Changing a minibinder against S-adenosylmethionine decarboxylase

Target, S-adenosylmethionine decarboxylase proenzyme: MKKPVHKHLIIRAECNNTPTDQYVVEKWMRELIRDIGMLICKGPISAYVDEPGNRGLTCVTIIETSHVSMHVWDESDPGLVQLDVYTCGPFDTKIVFNKLKKSFDPIKIQWKYLDREHDLKEVPIDK

Starting binder, 66 residues: MSEDEQFDAILDAAISELEENGADDEDLEYIRDLHEQYRERGSVERFREQLASEVAFFIRFVARRQ

Computed backbone of the complex, before any changes:
């Protein structure tokens, strides 16, 4: 068994092409998990909250010993996508950013990359 | 039946069902990629379970897109 690598990539993106369809987001999630070389354990599971002032889509997937989640807030222009990629195995972060760029047309991307095994410290990303 | 033959049989059934329901080449490629990933490090039992879930999802996805 490979030694666990506990990294958490947290992304905030302002996007011109914000997804709002649950099936579109679930498909995107499945493809992302394949692309980073992880196996789905449960999900994706998604729900849309249609409450004025709080409209948005949440999609969560359990991967082997970790999770990937996405929130979409569609009341703003540009829309807001929040993505969490937490893994216990190595993955190429460039794959995540490239898929976001190709799919959602972000105009602003912010991120943190954390080592959750060692002091929750922020670590350099491999771009 | 060997494990390799079981992996292939599960894939073939899934591909056939998805083709009958109008899945496109990109969706089929996703399924073929899963087959490779599970052959490398998964189990036949896990592949069968996951692929059943994937097929059910993609049939619904294709139906909603049409």
């Amino acid at each position: 068994m490979k030694k666990p690598v506990h990294k958490h990539l947290i992304i905030r993106a302002e996007c011109n092409n914000t997804p709002t369809d649950q099936y579109v987001v679930e498909k995107w999630m499945r493809e992302l998990i394949r692309d980073i070389g992880m196996l789905i354990c449960k999900g994706p599971i998604s729900a849309y909250v249609d409450e004025p002032g709080n409209r948005g889509l949440t999609c969560v997937t359990i991967i082997e010993t970790s999770h990937v989640s996405m929130h979409v807030w569609d009341e703003s222009d540009p829309g807001l996508v929040q993505l969490d990629v937490y893994t216990c195995g190595p993955f190429d972060t460039k794959i995540v950013f490239n898929k976001l760029k190709k799919s959602f047309d972000p105009i602003k991307i912010q991120w943190k990359y954390l080592d959750r095994e060692h002091d929750l410290k922020e670590v350099p990303i491999d771009k | 039946m060997s494990e390799d033959e079981q992996f292939d049989a599960i894939l073939d059934a899934a591909i056939s069902e998805l083709e009958e329901n109008g899945a496109d080449d990109e969706d089929l490629e996703y399924i073929r990629d899963l087959h490779e990933q599970y052959r490398e490090r998964g189990s036949v039992e896990r592949f069968r379970e996951q692929l059943a879930s994937e097929v059910a999802f993609f049939i619904r996805f294709v139906a909603r897109r049409q």

The site centres on a target helix carrying Tyr23, Val24, Glu26, Lys27, Arg30, Glu31 and Arg34. Neighbouring loops contribute Asp21, Glu64 and a stretch that includes Gly37, Met38, Leu39 and Ile40. The binder meets this surface with its second and third helices.

Every structure here is predicted, and every verdict on binding is computed from those structures rather than measured. Each round makes its replacements in the parent, the best design so far, and is compared with it.

1. Problem: How does predicted binding shift, if at all, with D33E? Solution: It shifts sharply downward. Binder Asp33, on the second helix, lies against target Arg34 and forms a salt bridge with it. Glutamate keeps both interactions, but its extra carbon brings the negative charge near target Asp35. That repulsion may explain the loss, and the starting design remains the parent.

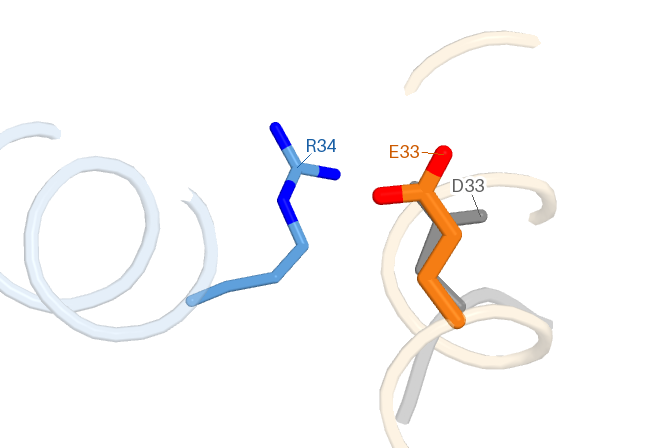
D33E beside target Arg34, with the old side chain in gray, the new one in orange and the target in blue. The close-ups each come from a single predicted structure, whose polar contacts are dashed; the description keeps to bonds found in a majority of the models.

2. Problem: Is the variant with Y30N and E54D worse at binding than the parent? Solution: Yes, it is predicted to be much worse. In the parent, binder Tyr30 on the second helix covers target Arg30, Glu31 and Arg34, while binder Glu54 on the third forms a salt bridge with that same Arg30. The variant cannot be placed reliably on the target, so its contacts are unknown. Both side chains shrink, and either could be responsible.

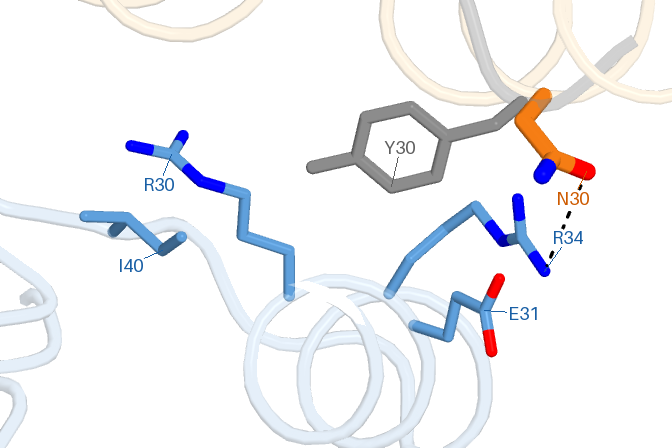
Y30N with target Arg30, Glu31, Arg34 and Ile40.

3. Problem: Do Y30N and R64L strengthen the binder's hold? Solution: No, modelled binding gets far weaker. Binder Asn30 touches and hydrogen-bonds to target Arg34 but lacks the ring's reach to Arg30 and Glu31. Near the end of the third helix, binder Leu64 gives up arginine's salt bridge to target Asp21 and its contact with Tyr23. Binder Asp27 and Asp33 also lose their salt bridges, so the damage appears to spread.

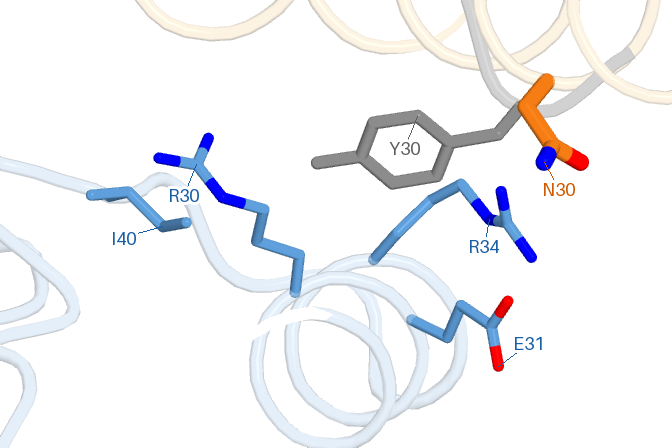
Y30N among target Arg30, Glu31, Arg34 and Ile40.

4. Problem: Which way do E29K, R41S and F57Y move predicted binding? Solution: A long way down. On the parent's second helix, Glu29 only grazes target Arg34, and Arg41 hydrogen-bonds to the backbone of target Gly37. Binder Phe57, on the third helix, nestles among target Tyr23, Glu26, Lys27 and Arg30. No dependable complex emerges for the variant, and this round cannot separate the three effects.

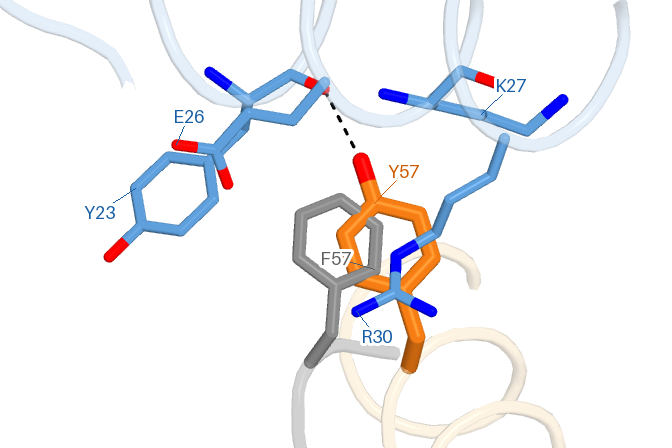
F57Y with target Tyr23, Glu26, Lys27 and Arg30.

5. Problem: Does the variant with D12E, R60E and R65Q bind less well than the parent? Solution: No, it is predicted to bind better. At the end of the third helix, binder Gln65 removes a positive charge that sat close to target Lys27. Binder Glu60 rests against target Tyr23, which arginine only brushed. Position 12, on the binder's first helix, has no lasting contact either way. Less repulsion on a surface rich in lysine and arginine is a plausible reason, though the credit is shared. This design becomes the parent.

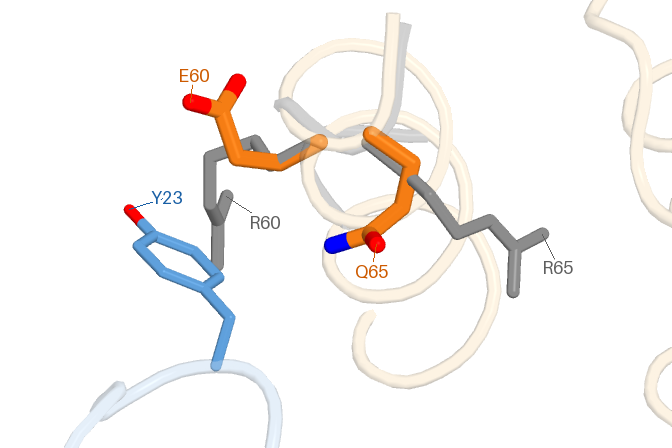
R60E and R65Q near target Tyr23.

6. Problem: Do E29F and R41Y tighten the grip? Solution: No, the predicted grip is much weaker. Binder Phe29 finds no stable partner, where glutamate at least skimmed target Arg34. Binder Arg41, despite lying near target Lys2, hydrogen-bonds to the Gly37 backbone and leans on Leu39. Tyrosine loses that bond and hardly reaches Leu39, suggesting that a rigid ring fits this loop less well than a flexible hydrogen-bond donor.

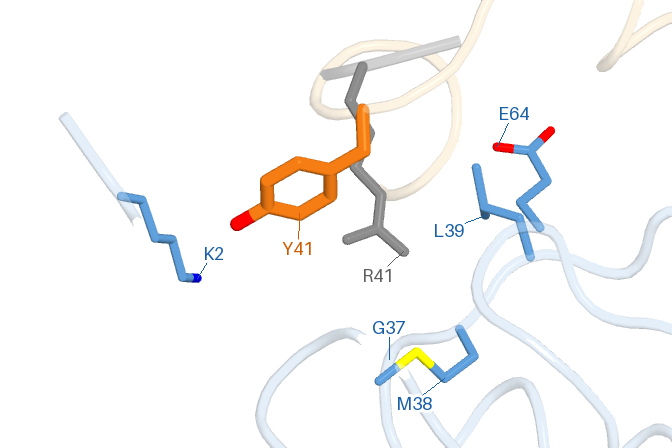
R41Y with target Lys2, Gly37, Met38, Leu39 and Glu64.

7. Problem: What happens to computed binding with S53E and R64S? Solution: It rises. On the third helix, binder Ser53 scarcely reaches target Arg30, whereas glutamate has the length and charge to form a salt bridge. Binder Ser64 loses arginine's hydrogen bond to target Tyr23 but stays against the ring. Binder Gln65 gains a hydrogen bond to target Asp21, while binder Glu60 eases off Tyr23. The new bridge may drive the gain, but it is not tested alone. Both replacements carry forward.

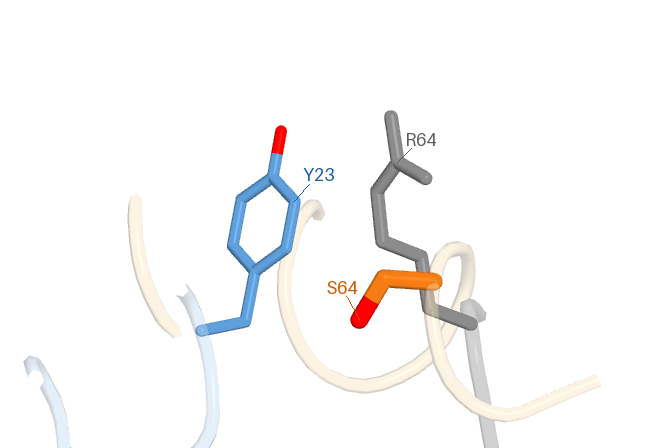
R64S next to target Tyr23.

8. Problem: Is S16A worse than the parent? Solution: No, the two are predicted to be about equivalent. Binder position 16 lies on the first helix, where neither serine nor alanine keeps any contact with the target. The parent is retained.

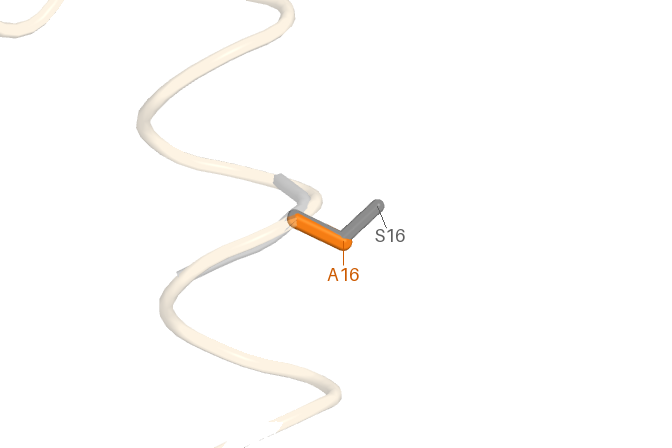
S16A, with no target residue close enough to draw.

9. Problem: Does E54S strengthen binding? Solution: No, predicted binding stays roughly where it was. Binder Glu54 has a salt bridge to target Arg30, which serine can only graze. Binder Glu53 still pairs with that arginine, perhaps making a second acid dispensable. New contacts from binder Glu26 and Phe58 to target Lys27 may also compensate. The parent keeps Glu54.

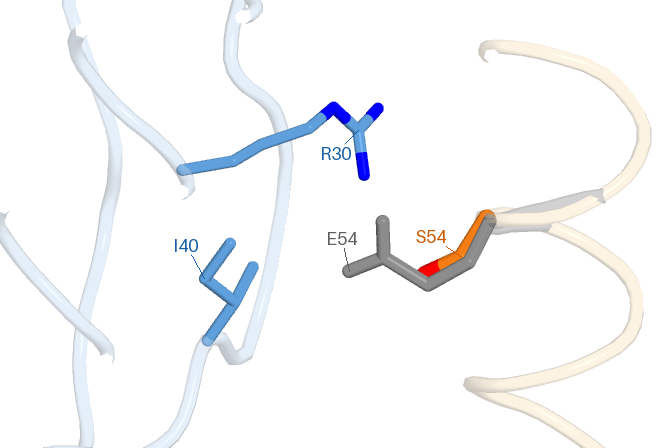
E54S with target Arg30 and Ile40.

10. Problem: How does predicted binding respond to Y38R and E53H? Solution: It shifts downward. On the second helix, binder Arg38 keeps tyrosine's contact with target Leu39, and adds a hydrogen bond to the Ile40 backbone and a salt bridge to Glu64. Binder His53, however, loses the bridge to target Arg30, and binder Tyr30 slips off target Glu31. The gains at the loops apparently fail to cover the losses, so neither replacement is kept.

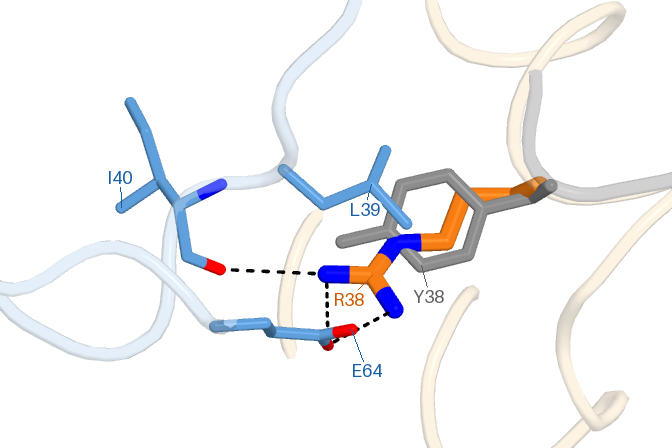
Y38R with target Leu39, Ile40 and Glu64.

11. Problem: Is the variant with Y30K, E53M and E60D a poorer binder? Solution: Yes, far poorer by prediction. It has no trustworthy placement on the target. Binder Lys30 would put a positive charge where the ring lay between target Arg30 and Arg34, and binder Met53 cannot form glutamate's salt bridge. These seem likelier causes than shortening binder Glu60, which only brushes target Tyr23 in this parent.

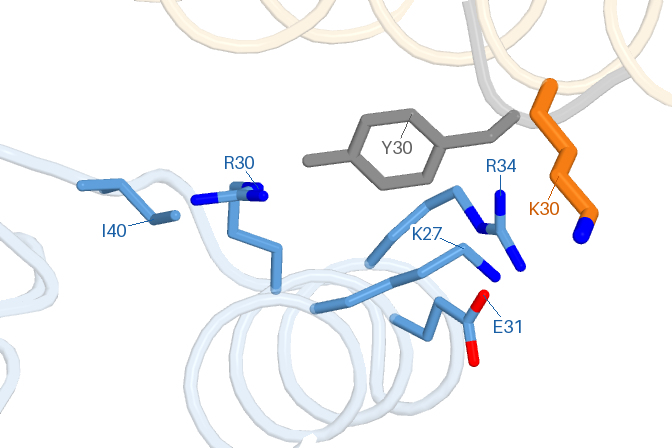
Y30K with target Lys27, Arg30, Glu31, Arg34 and Ile40.

12. Problem: Do E54Q and F61Q improve the hold on the target? Solution: No, the modelled hold weakens greatly. Binder Phe61, on the third helix, spans target Tyr23, Val24 and Lys27, while glutamine touches and hydrogen-bonds to Tyr23 alone. Binder Gln54 reduces its salt bridge with target Arg30 to a hydrogen bond, and binder Glu53 loses its bridge too. Since serine is tolerated at 54, the missing ring is the stronger suspect, though leaving Arg30 without either bridge may contribute.

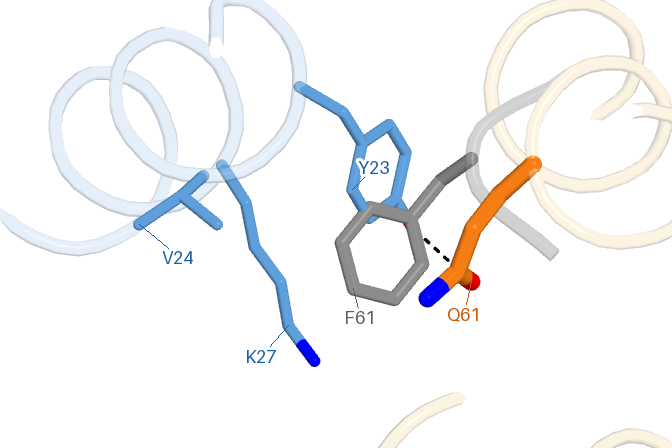
F61Q with target Tyr23, Val24 and Lys27.

13. Problem: Where does predicted binding go with E54A and F57M? Solution: Steeply down. Binder Ala54 still touches target Arg30 but has no charge to pair with it. Binder Met57 reaches only target Glu26, where phenylalanine also covers Lys27 and Arg30. A thin, flexible chain probably cannot substitute for a flat ring here, although neither replacement is isolated.

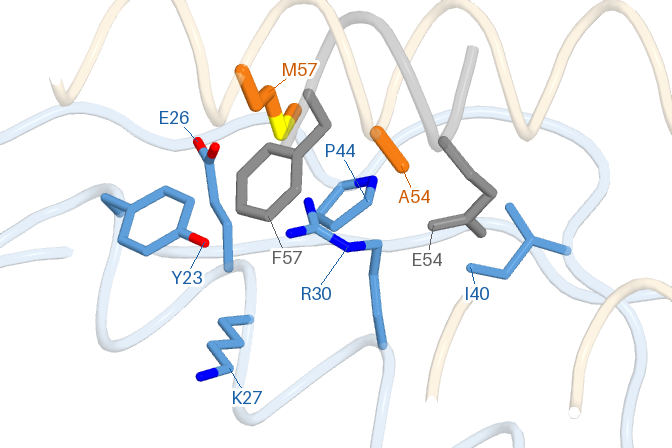
F57M and E54A with target Tyr23, Glu26, Lys27, Arg30, Ile40 and Pro44.

14. Problem: Is F57Y on its own worse than the parent? Solution: Yes, it is computed to be much worse. Binder Tyr57 keeps the ring's contacts with target Glu26, Lys27 and Arg30, and adds hydrogen bonds to the backbone of Tyr23 and Lys27. Binder Tyr30 loses touch with target Glu31, but the contacts do not explain so large a drop. Possibly the hydroxyl is costly to bury or crowds the target helix.

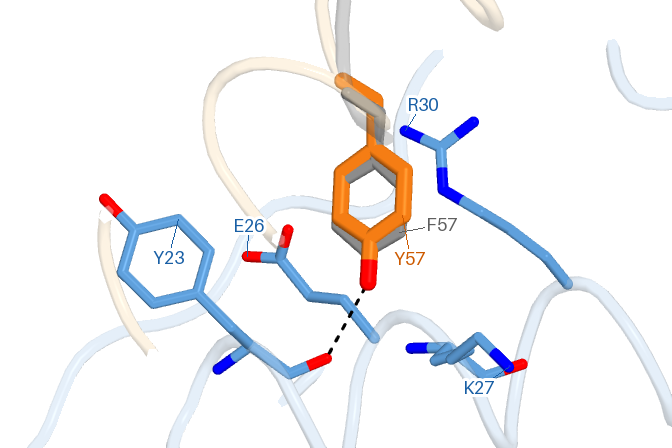
F57Y against target Tyr23, Glu26, Lys27 and Arg30.

15. Problem: Does F57Y together with Q65K strengthen binding? Solution: No, expected binding is far weaker, and the binder's position becomes uncertain. Tyrosine at 57 is already harmful alone. Lysine replaces binder Gln65, which hydrogen-bonds to target Asp21, and restores a positive charge where arginine once sat near target Lys27. Its own effect remains unknown.

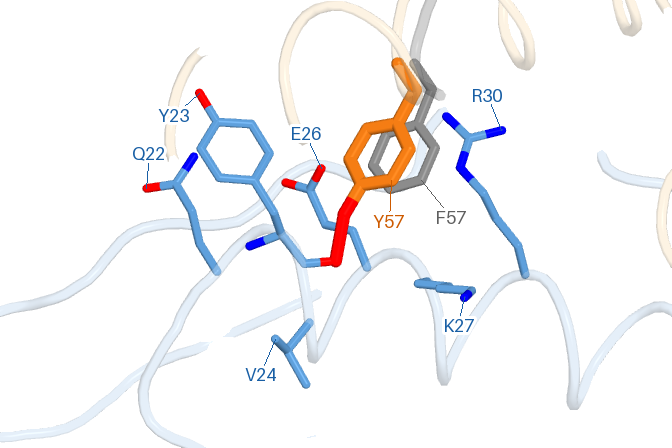
F57Y with target Gln22, Tyr23, Val24, Glu26, Lys27 and Arg30.

16. Problem: How does D33E shift predicted binding in the current parent? Solution: Downward, though less than in round 1. Binder Glu33 again preserves the salt bridge to target Arg34 and again approaches target Asp35. The repeat suggests that the shorter aspartate reaches the arginine while staying clear of the neighbouring acid.

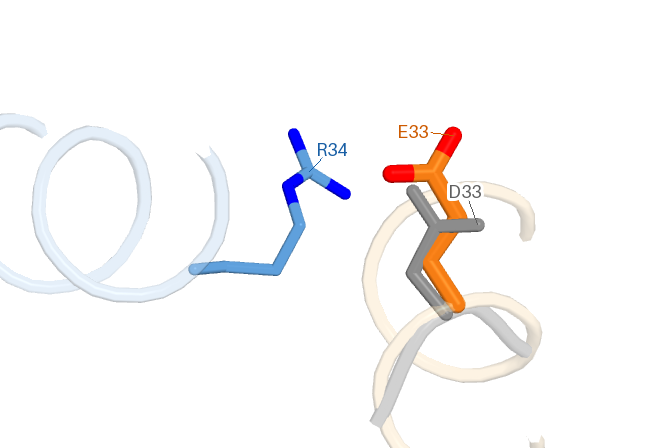
D33E beside target Arg34.

17. Problem: Is Q37M worse at binding than the parent? Solution: No, it is predicted to be better. Binder Gln37, on the second helix, hydrogen-bonds to the backbone of target Arg34. Methionine gives that up and settles along target Gly37, Met38 and Leu39. A flexible, nonpolar chain seems to suit this greasy loop, even though binder Leu34 loses contact with target Arg34. This design becomes the parent.

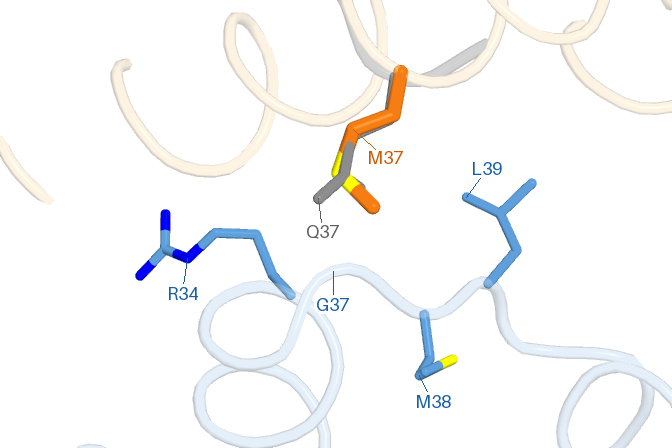
Q37M with target Arg34, Gly37, Met38 and Leu39.

18. Problem: Do M37Y and R41Y make the binder hold on more firmly? Solution: No, predicted binding gets much weaker. Binder Tyr37 lies against target Arg34 and leaves the loop that methionine covered. Binder Tyr41 just skims target Leu39, losing arginine's hydrogen bond to Gly37 and its salt bridge to Glu64. Binder Arg46 picks up a bridge to target Glu64, but that is apparently too little to offset the lost loop contacts.

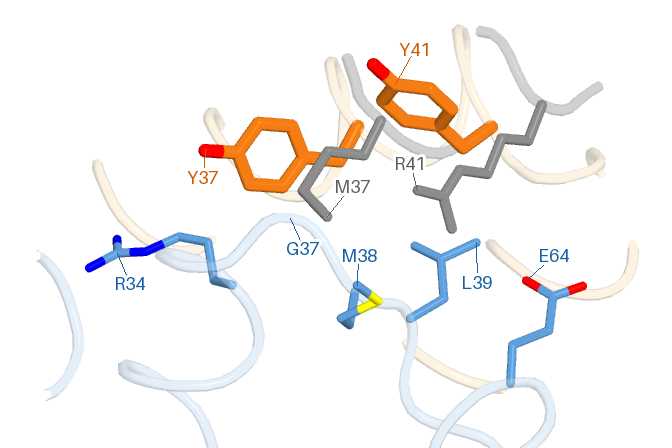
M37Y and R41Y with target Arg34, Gly37, Met38, Leu39 and Glu64.

19. Problem: What does F57I do to modelled binding? Solution: It lowers it greatly, leaving no credible bound arrangement. Binder Phe57 lies among target Tyr23, Glu26, Lys27 and Arg30. Isoleucine is also nonpolar but is shorter and branched, so shape appears to matter here as well as greasiness.

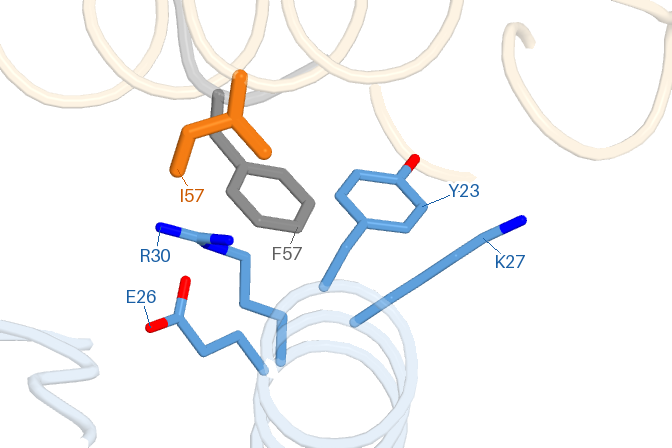
F57I with target Tyr23, Glu26, Lys27 and Arg30.

The best design overall comes from round 17 and carries D12E, Q37M, S53E, R60E, R64S and R65Q. It is predicted to bind far better than the starting design, and its interface is modelled with confidence.

Final binder: MSEDEQFDAILEAAISELEENGADDEDLEYIRDLHEMYRERGSVERFREQLAEEVAFFIEFVASQQ

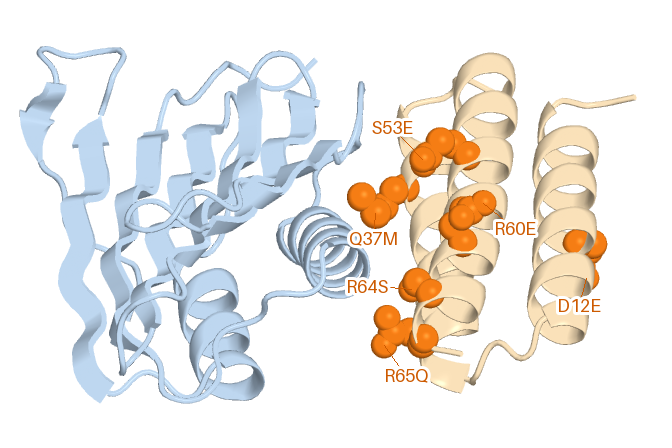
The final complex, with the target in pale blue, the binder in pale orange and the side chains that differ from the start as orange spheres.

What does this target want? The predictions favor aromatic rings laid along its helix, over the long side chains of lysine and arginine. The clearest case is binder Phe57, where tyrosine and isoleucine each cause a large predicted loss alone. Binder Tyr30, over target Arg30, Glu31 and Arg34, and binder Phe61, over target Tyr23, Val24 and Lys27, also look important, though they are only changed alongside other positions.

Around the rings, the predictions favor acids facing the target's positive charges: binder Asp27 for Lys27, Asp33 for Arg34, and Glu53 for Arg30. With Glu53 present, binder Glu54 can give way to serine. At the target's loops, they favor a flexible, nonpolar methionine at binder position 37, with Arg41 retained to reach the Gly37 backbone and Glu64. Near target Tyr23 and Asp21, the favored designs swap the binder's arginines for Glu60, Ser64 and Gln65.

The predictions argue against lengthening binder Asp33, trading the rings for smaller or more polar side chains, and putting tyrosine at binder position 41, at least in the combinations tried. Extra hydrogen bonds and salt bridges do not guarantee better predicted binding on this surface.